Biochemist: The target is an aminotransferase class I/class II large domain-containing protein from Opitutae, possibly a single domain of it: MGFGLADVAYRYGDPWLGDAIDYLRENRDFAFSELSRMKGLKPFSPSATYLLWIDARDLPVDSPCSFFEDAGVGLSDGKDFGTPGFLRMNLACSRELLAQALERMSSSLIDL

The starting design is a 64-residue minibinder: QFSREERMAALALPAQIALEEMRKNKGNPKAREFWSEIFKGLSKELKEYFGDSFSEFDFLWLKN

In silico complex, binder last:
């Protein structure tokens, strides 16, 4: 049997796992709220995961992924998953990194 | 309590930590190998459960 982090969570009990899940949910709720205020972006969460989808088809740019990469934020391009015009944000990160990413995204949209 | 999906998704946090530790330890091959092995194990579990919804290159990043 390979050593997996599910084994680590089992061995060290539910408190760390509960804290991790709460942190991810808080990251999701924070990102959802911030992205919802950004013109041209419509975030959605299909389930309780560490991923948040963003409908960016209303942004007046050729590639939303490249646009935000130029603003210093690396997101996943939905075309790699069969959904062009969408972005995917991985929420498994520190709150500080997430907040900075969202701030850069918001700032980049001011000039559009 | 926690759905199976939530329990598996929680593994993405230590995976991200392992990536950061690899970056911090670029001058220390043994430390990098340690964190790389942890990251590979977590990535395998995440890939097995989430399939095409997971990519090890799909973590949020910022340019400095």
């Amino acid at each position: 049997m390979g050593f997996g982090l599910a084994d680590v969570a089992y061995r060290y009990g539910d408190p760390w796992l509960g804290d991790a899940i709460d942190y991810l949910r808080e990251n999701r709720d924070f990102a959802f709220s911030e992205l919802s205020r950004m013109k041209g972006l419509k975030p959605f969460s299909p389930s309780a995961t560490y991923l948040l989808w963003i409908d960016a088809r209303d942004l007046p740019v050729d590639s939303p992924c490249s646009f935000f990469e130029d603003a210093g934020v690396g997101l996943s391009d939905g075309k790699d998953f069969g959904t062009p015009g969408f972005l995917r944000m991985n929420l498994a990160c520190s709150r500080e990194l997430l907040a900075q990413a969202l701030e850069r995204m918001s700032s980049s949209l001011i000039d559009l | 309590q926690f759905s199976r999906e939530e329990r598996m998704a929680a593994l993405a946090l230590p995976a991200q930590i392992a990536l950061e530790e690899m970056r911090k330890n670029k001058g220390n091959p043994k430390a990098r190998e340690f964190w790389s092995e942890i990251f590979k194990g977590l990535s395998k579990e995440l890939k097995e459960y989430f399939g095409d919804s997971f990519s090890e290159f799909d973590f949020l990043w910022l340019k400095n």

Where does it sit?

Structural biologist: All structures and outcomes here are computed, not measured. The binder's first helix lies against target Leu17, Ile21, Leu24, Tyr50 and Ala92, while its second touches target Leu5 and Tyr50. Its C-terminal loop runs past target Arg88, Asn90 and Gly74 and along the helix bearing Leu97 and Arg104.

Biochemist: Does L13I make the binder bind better?

Structural biologist: No, predicted binding stays about the same. Binder Leu13, in the first helix, nestles against target Ala20, Tyr23, Leu24 and Ala92. Isoleucine, similarly sized and nonpolar, keeps all but Tyr23. Leucine stays.

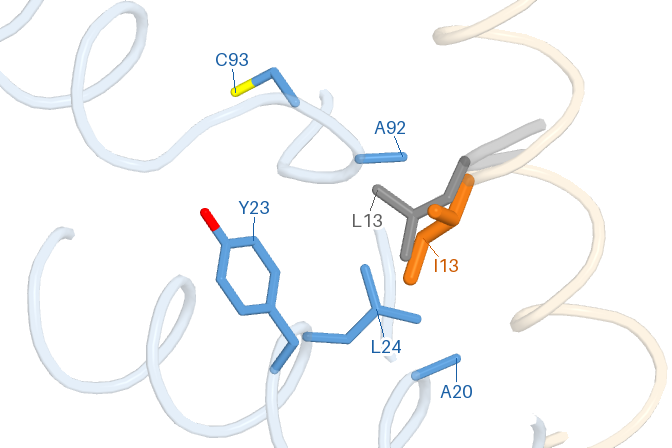
L13I beside target Ala20, Tyr23, Leu24 and Ala92, with the old side chain gray, the new one orange and target residues blue. These views use one predicted model apiece and draw its polar contacts as dashes; the text follows the consensus of the predictions, so the two can differ.

Biochemist: If I introduce A9L, does binding go down?

Structural biologist: No, it is predicted to hold steady. Binder Ala9, in the first helix, grazes target Leu24, Thr49 and Tyr50; leucine rests against Tyr50. Binder Glu20 gains hydrogen bonds to target Ser94, but other contacts go, including binder Phe50 with target Tyr50. These changes may cancel, and alanine stays.

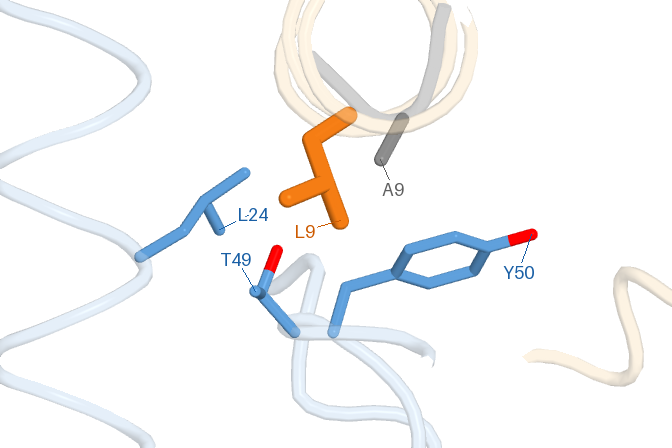
A9L with target Leu24, Thr49 and Tyr50.

Biochemist: Would you expect L13N to help engagement?

Structural biologist: No, it should hinder it. The variant cannot be placed reliably, so its contacts are unknown. A polar amide probably suits leucine's largely nonpolar pocket poorly.

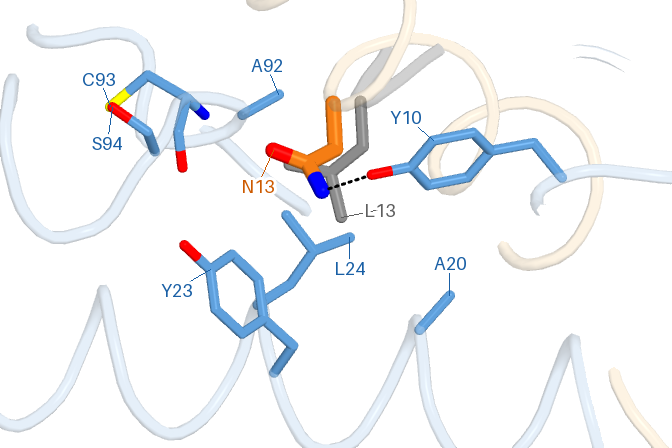
L13N with target Ala20, Tyr23, Leu24 and Ala92.

Biochemist: Would L13E loosen the binder's hold?

Structural biologist: Yes, the modelled hold loosens, again without a dependable pose. Putting glutamate where leucine sat would presumably mean stripping water from a charge, which is costly.

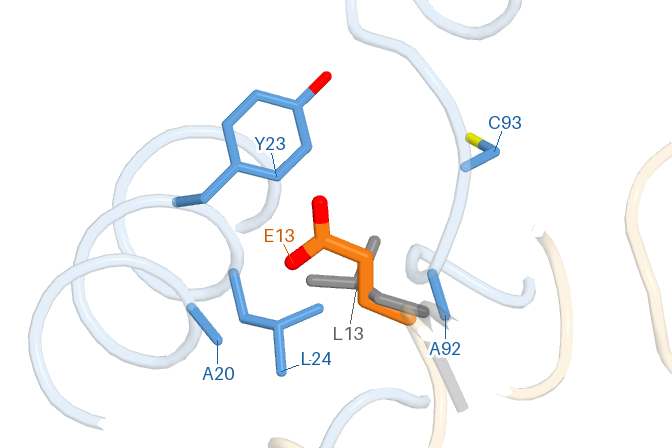
L13E with target Ala20, Tyr23, Leu24 and Ala92.

Biochemist: Might the L46F variant bind more poorly?

Structural biologist: No, it is expected to bind better, and becomes the best design so far. Binder Leu46, in the second helix, only brushes target Tyr50, and phenylalanine makes no lasting target contact. The pose shifts: binder Glu20 gains hydrogen bonds to target Ser94 and contact with Leu97, while binder Ala12 and Phe50 leave target Tyr50, and binder Ser53 leaves target Arg88. The benefit may be indirect, through repacking of the binder.

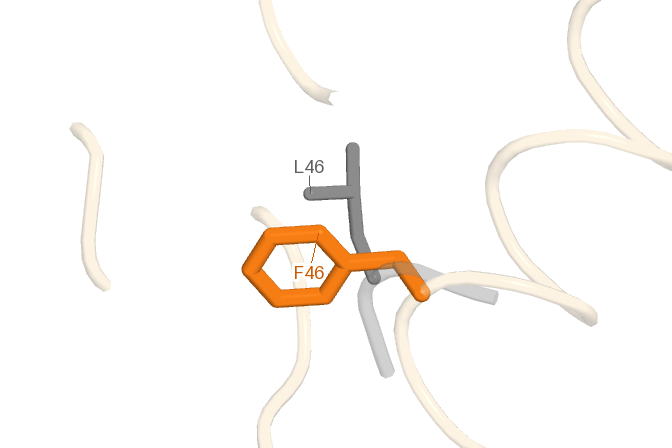
L46F, with the old binder laid onto the new pose.

Biochemist: On that background, is L62R expected to keep, gain or lose binding?

Structural biologist: It is predicted to lose a great deal. Binder Leu62, in the terminal loop, lies against target Val73, Leu97, Gln100, Ala101 and Arg104. The arginine variant has no trustworthy placement. Lost hydrophobic packing and repulsion from target Arg104 could both contribute.

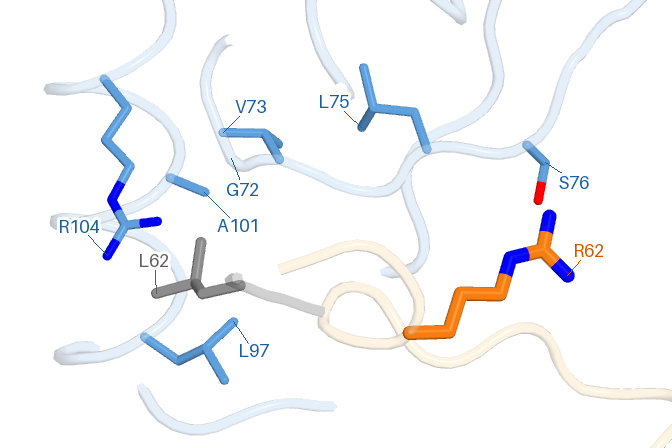
L62R laid onto the earlier design's pose, with target Val73, Leu97, Ala101 and Arg104.

Biochemist: Does L13W improve binding?

Structural biologist: No, computed binding is worse. Binder Leu13 now contacts target Tyr23, Leu24, Ala92 and Cys93, whereas tryptophan leaves the pose uncertain. It is hydrophobic, but probably too bulky here.

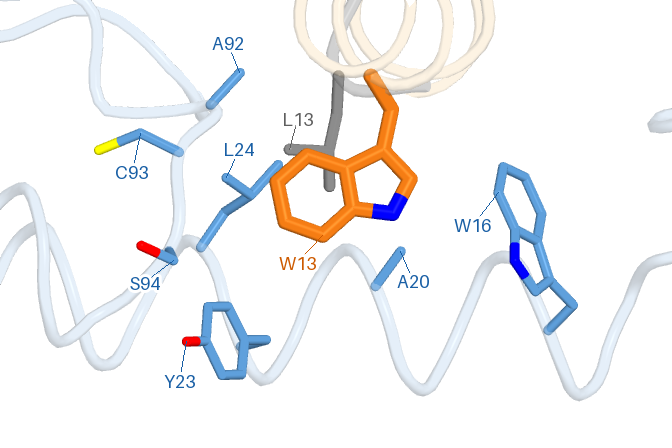
L13W with target Tyr23, Leu24, Ala92 and Cys93.

Biochemist: If I introduce E6K, does binding drop?

Structural biologist: Yes, predicted binding drops sharply. Binder Glu6, in the first helix, leans on target Ile21 and forms a salt bridge with Arg25. No clear pose emerges with lysine, which plausibly turns that attraction into repulsion.

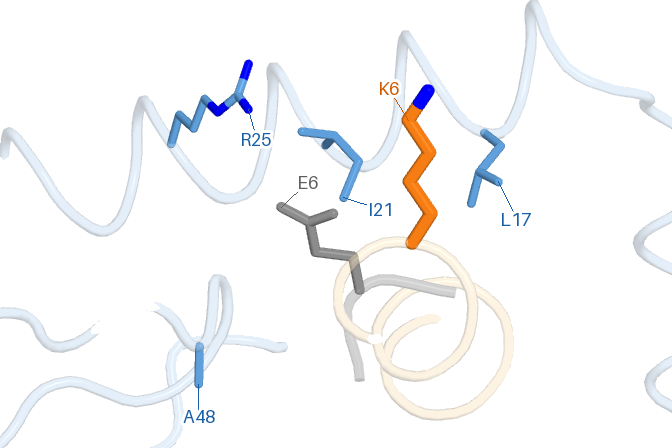
E6K with target Leu17, Ile21, Arg25 and Ala48.

Biochemist: Would you expect L62H to help engagement?

Structural biologist: No, I expect it to hinder engagement. Its placement is uncertain too, but histidine's polar ring seems a poor substitute for leucine against target Val73, Leu97 and Ala101.

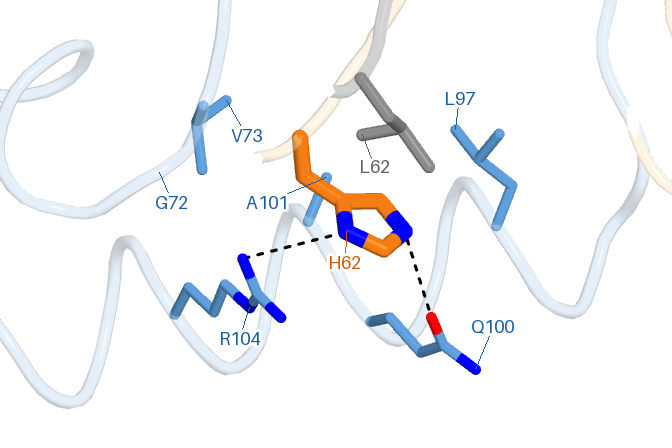
L62H with target Val73, Leu97, Ala101 and Arg104.

Biochemist: Would W61L loosen the hold?

Structural biologist: No, the predicted hold is essentially unchanged. Binder Trp61, in the terminal loop, rests on target Gly74, and their backbones hydrogen-bond. Leucine loses the packing but keeps the bond, suggesting the ring is dispensable. Elsewhere, binder Pro14 and Leu42 gain target Leu5, while binder Arg7 loses target Leu17. Tryptophan stays.

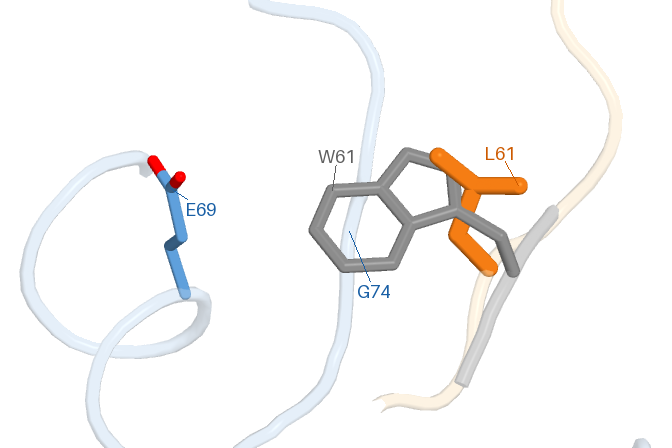
W61L with target Glu69 and Gly74.

Biochemist: Might I38K bind more poorly?

Structural biologist: No, it is predicted to bind far better, and joins L46F in the best design so far. Binder Ile38, in the second helix, skims target Leu5 and Val8, and lysine has no consistent target contact in this trial. The contacts do not explain the gain.

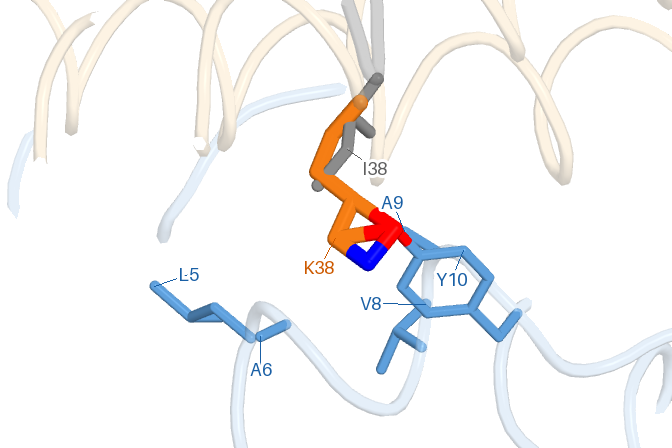
I38K with target Leu5, Val8 and Ala9.

Biochemist: Should E20Y keep, gain or lose binding?

Structural biologist: It is expected to lose binding. Binder Glu20, in the first helix, hydrogen-bonds to the backbone and side chain of target Ser94 and touches Leu97. Tyrosine keeps target Leu97 but bonds to Glu96 and Gln100 instead, apparently a poor exchange for the carboxylate's grip on Ser94.

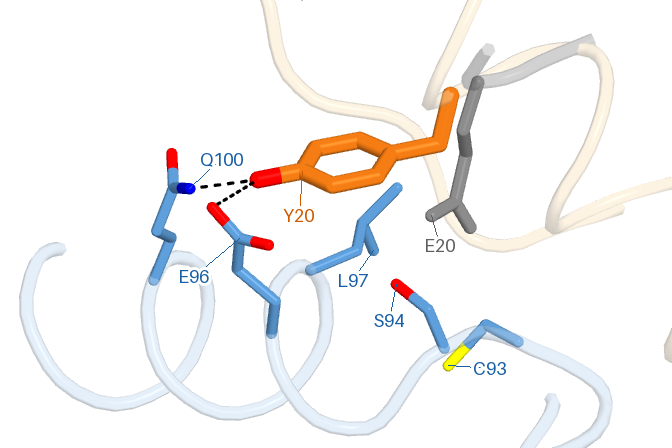
E20Y with target Ser94, Glu96, Leu97 and Gln100.

Biochemist: Does E5W make it bind better?

Structural biologist: No, predicted binding is worse. Binder Glu5, in the first helix, hardly reaches target Tyr50. Tryptophan lies against that ring, and binder Leu13 gains target Ala20, so the contacts leave the loss unexplained.

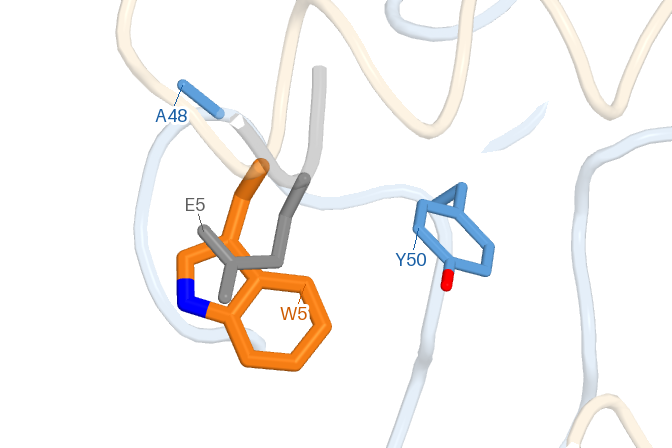
E5W with target Ala48 and Tyr50.

Biochemist: If I introduce A10M, does binding go down?

Structural biologist: Yes, modelled binding drops. Binder Ala10, in the first helix, touches target Trp16. Methionine adds target Leu17, and binder Glu5 gains target Tyr50. However, binder Arg7, Leu11 and Ile17 lose target Leu17, Tyr12 and Ser94, respectively. The longer side chain may unseat the helix.

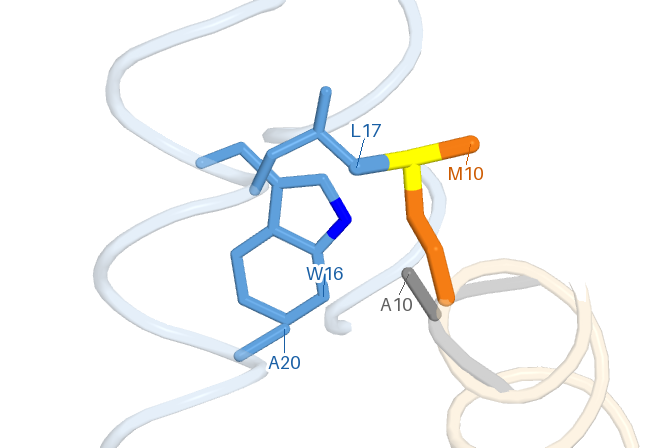
A10M with target Trp16, Leu17 and Ala20.

Biochemist: Would you expect E6L to help engagement?

Structural biologist: No, it is predicted to hinder it severely. Leucine keeps target Ile21 and adds Ala48 and Thr49, but loses the salt bridge to Arg25; binder Leu11 also leaves target Tyr12. Together with E6K, this suggests the negative charge is what matters.

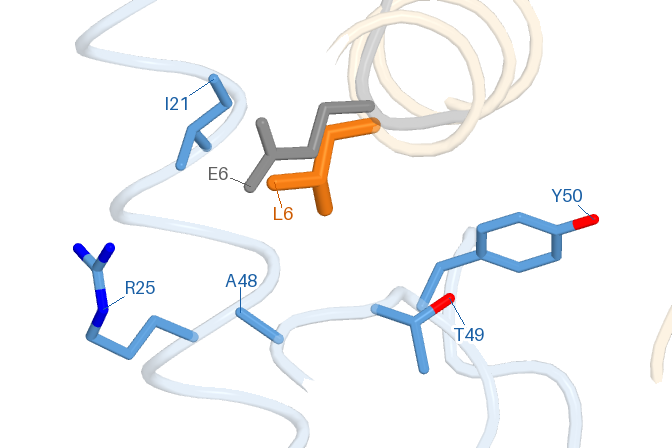
E6L with target Ile21, Arg25, Ala48 and Thr49.

Biochemist: Would P14A loosen the hold?

Structural biologist: No, the predicted hold tightens, and this mutation joins the best design so far. Binder Pro14 touches target Ala9, whereas alanine meets Val8 and Trp16. Binder Leu13 gains target Phe3 and Ala20, and binder Glu5 gains target Ala48. Proline lacks the backbone hydrogen-bond donor a helix uses, so replacing it may let the first helix settle better.

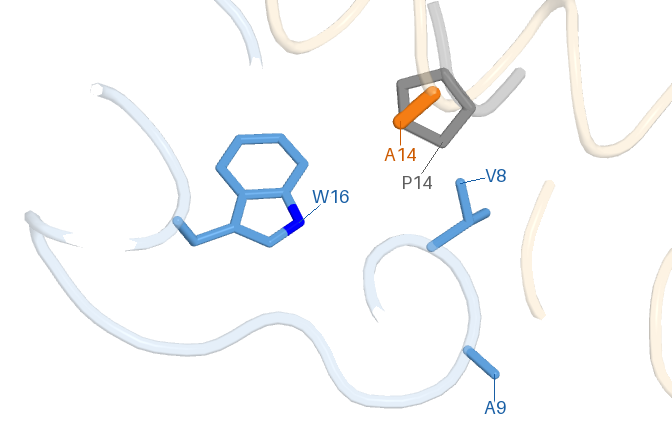
P14A with target Val8, Ala9 and Trp16.

Biochemist: Might E20P bind more poorly?

Structural biologist: Yes, far poorer binding is expected. Proline loses glutamate's bonds to target Ser94 and its contact with Leu97, finding no stable replacement. Binder Leu62 gains target Val73, but binder Glu5, Leu13 and Ala14 lose target Ala48, Phe3 and Val8, respectively. Proline may also distort the helix.

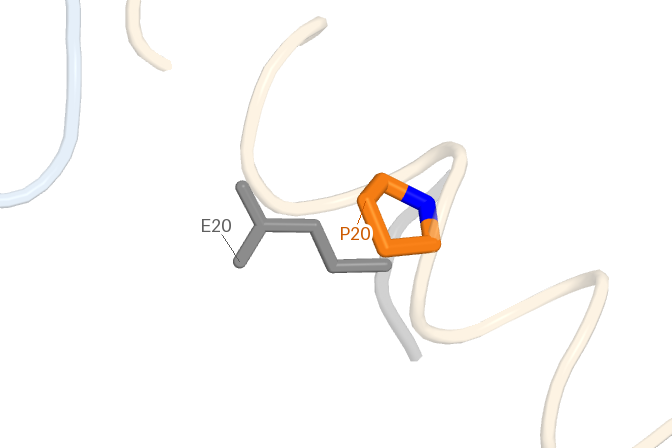
E20P, with the old binder laid onto the new pose.

Biochemist: Which design is best overall?

Structural biologist: The one carrying L46F, I38K and P14A, predicted to bind far better than the start, with a confidently modelled interface: QFSREERMAALALAAQIALEEMRKNKGNPKAREFWSEKFKGLSKEFKEYFGDSFSEFDFLWLKN

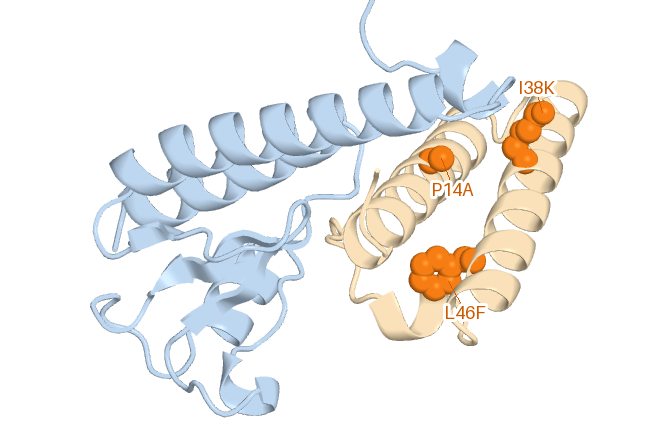
The final complex, with the target pale blue, the binder pale orange and the side chains changed by P14A, I38K and L46F as orange spheres.

Biochemist: What does this target want from a binder?

Structural biologist: The predictions favor a proline-free first helix with a medium-sized aliphatic side chain at binder position 13, facing target Leu24 and Ala92. Glutamates flank it, with binder Glu6 pairing with target Arg25 and binder Glu20 bonding to target Ser94. Alanines suit binder positions 10 and 14, against target Trp16.

In the binder's terminal loop, they favor Leu62 against target Leu97 and Ala101, while either tryptophan or leucine at binder position 61 supplies the backbone bond to target Gly74. In the second helix they favor binder Phe46 and Lys38, for less clear reasons, although that lysine bonds to the backbone of target Ala9 in the final model.

They disfavor polar replacements at binder positions 13 and 62, extra bulk at 5, 10 and 13, and giving up Glu6 or Glu20, even in exchange for new contacts.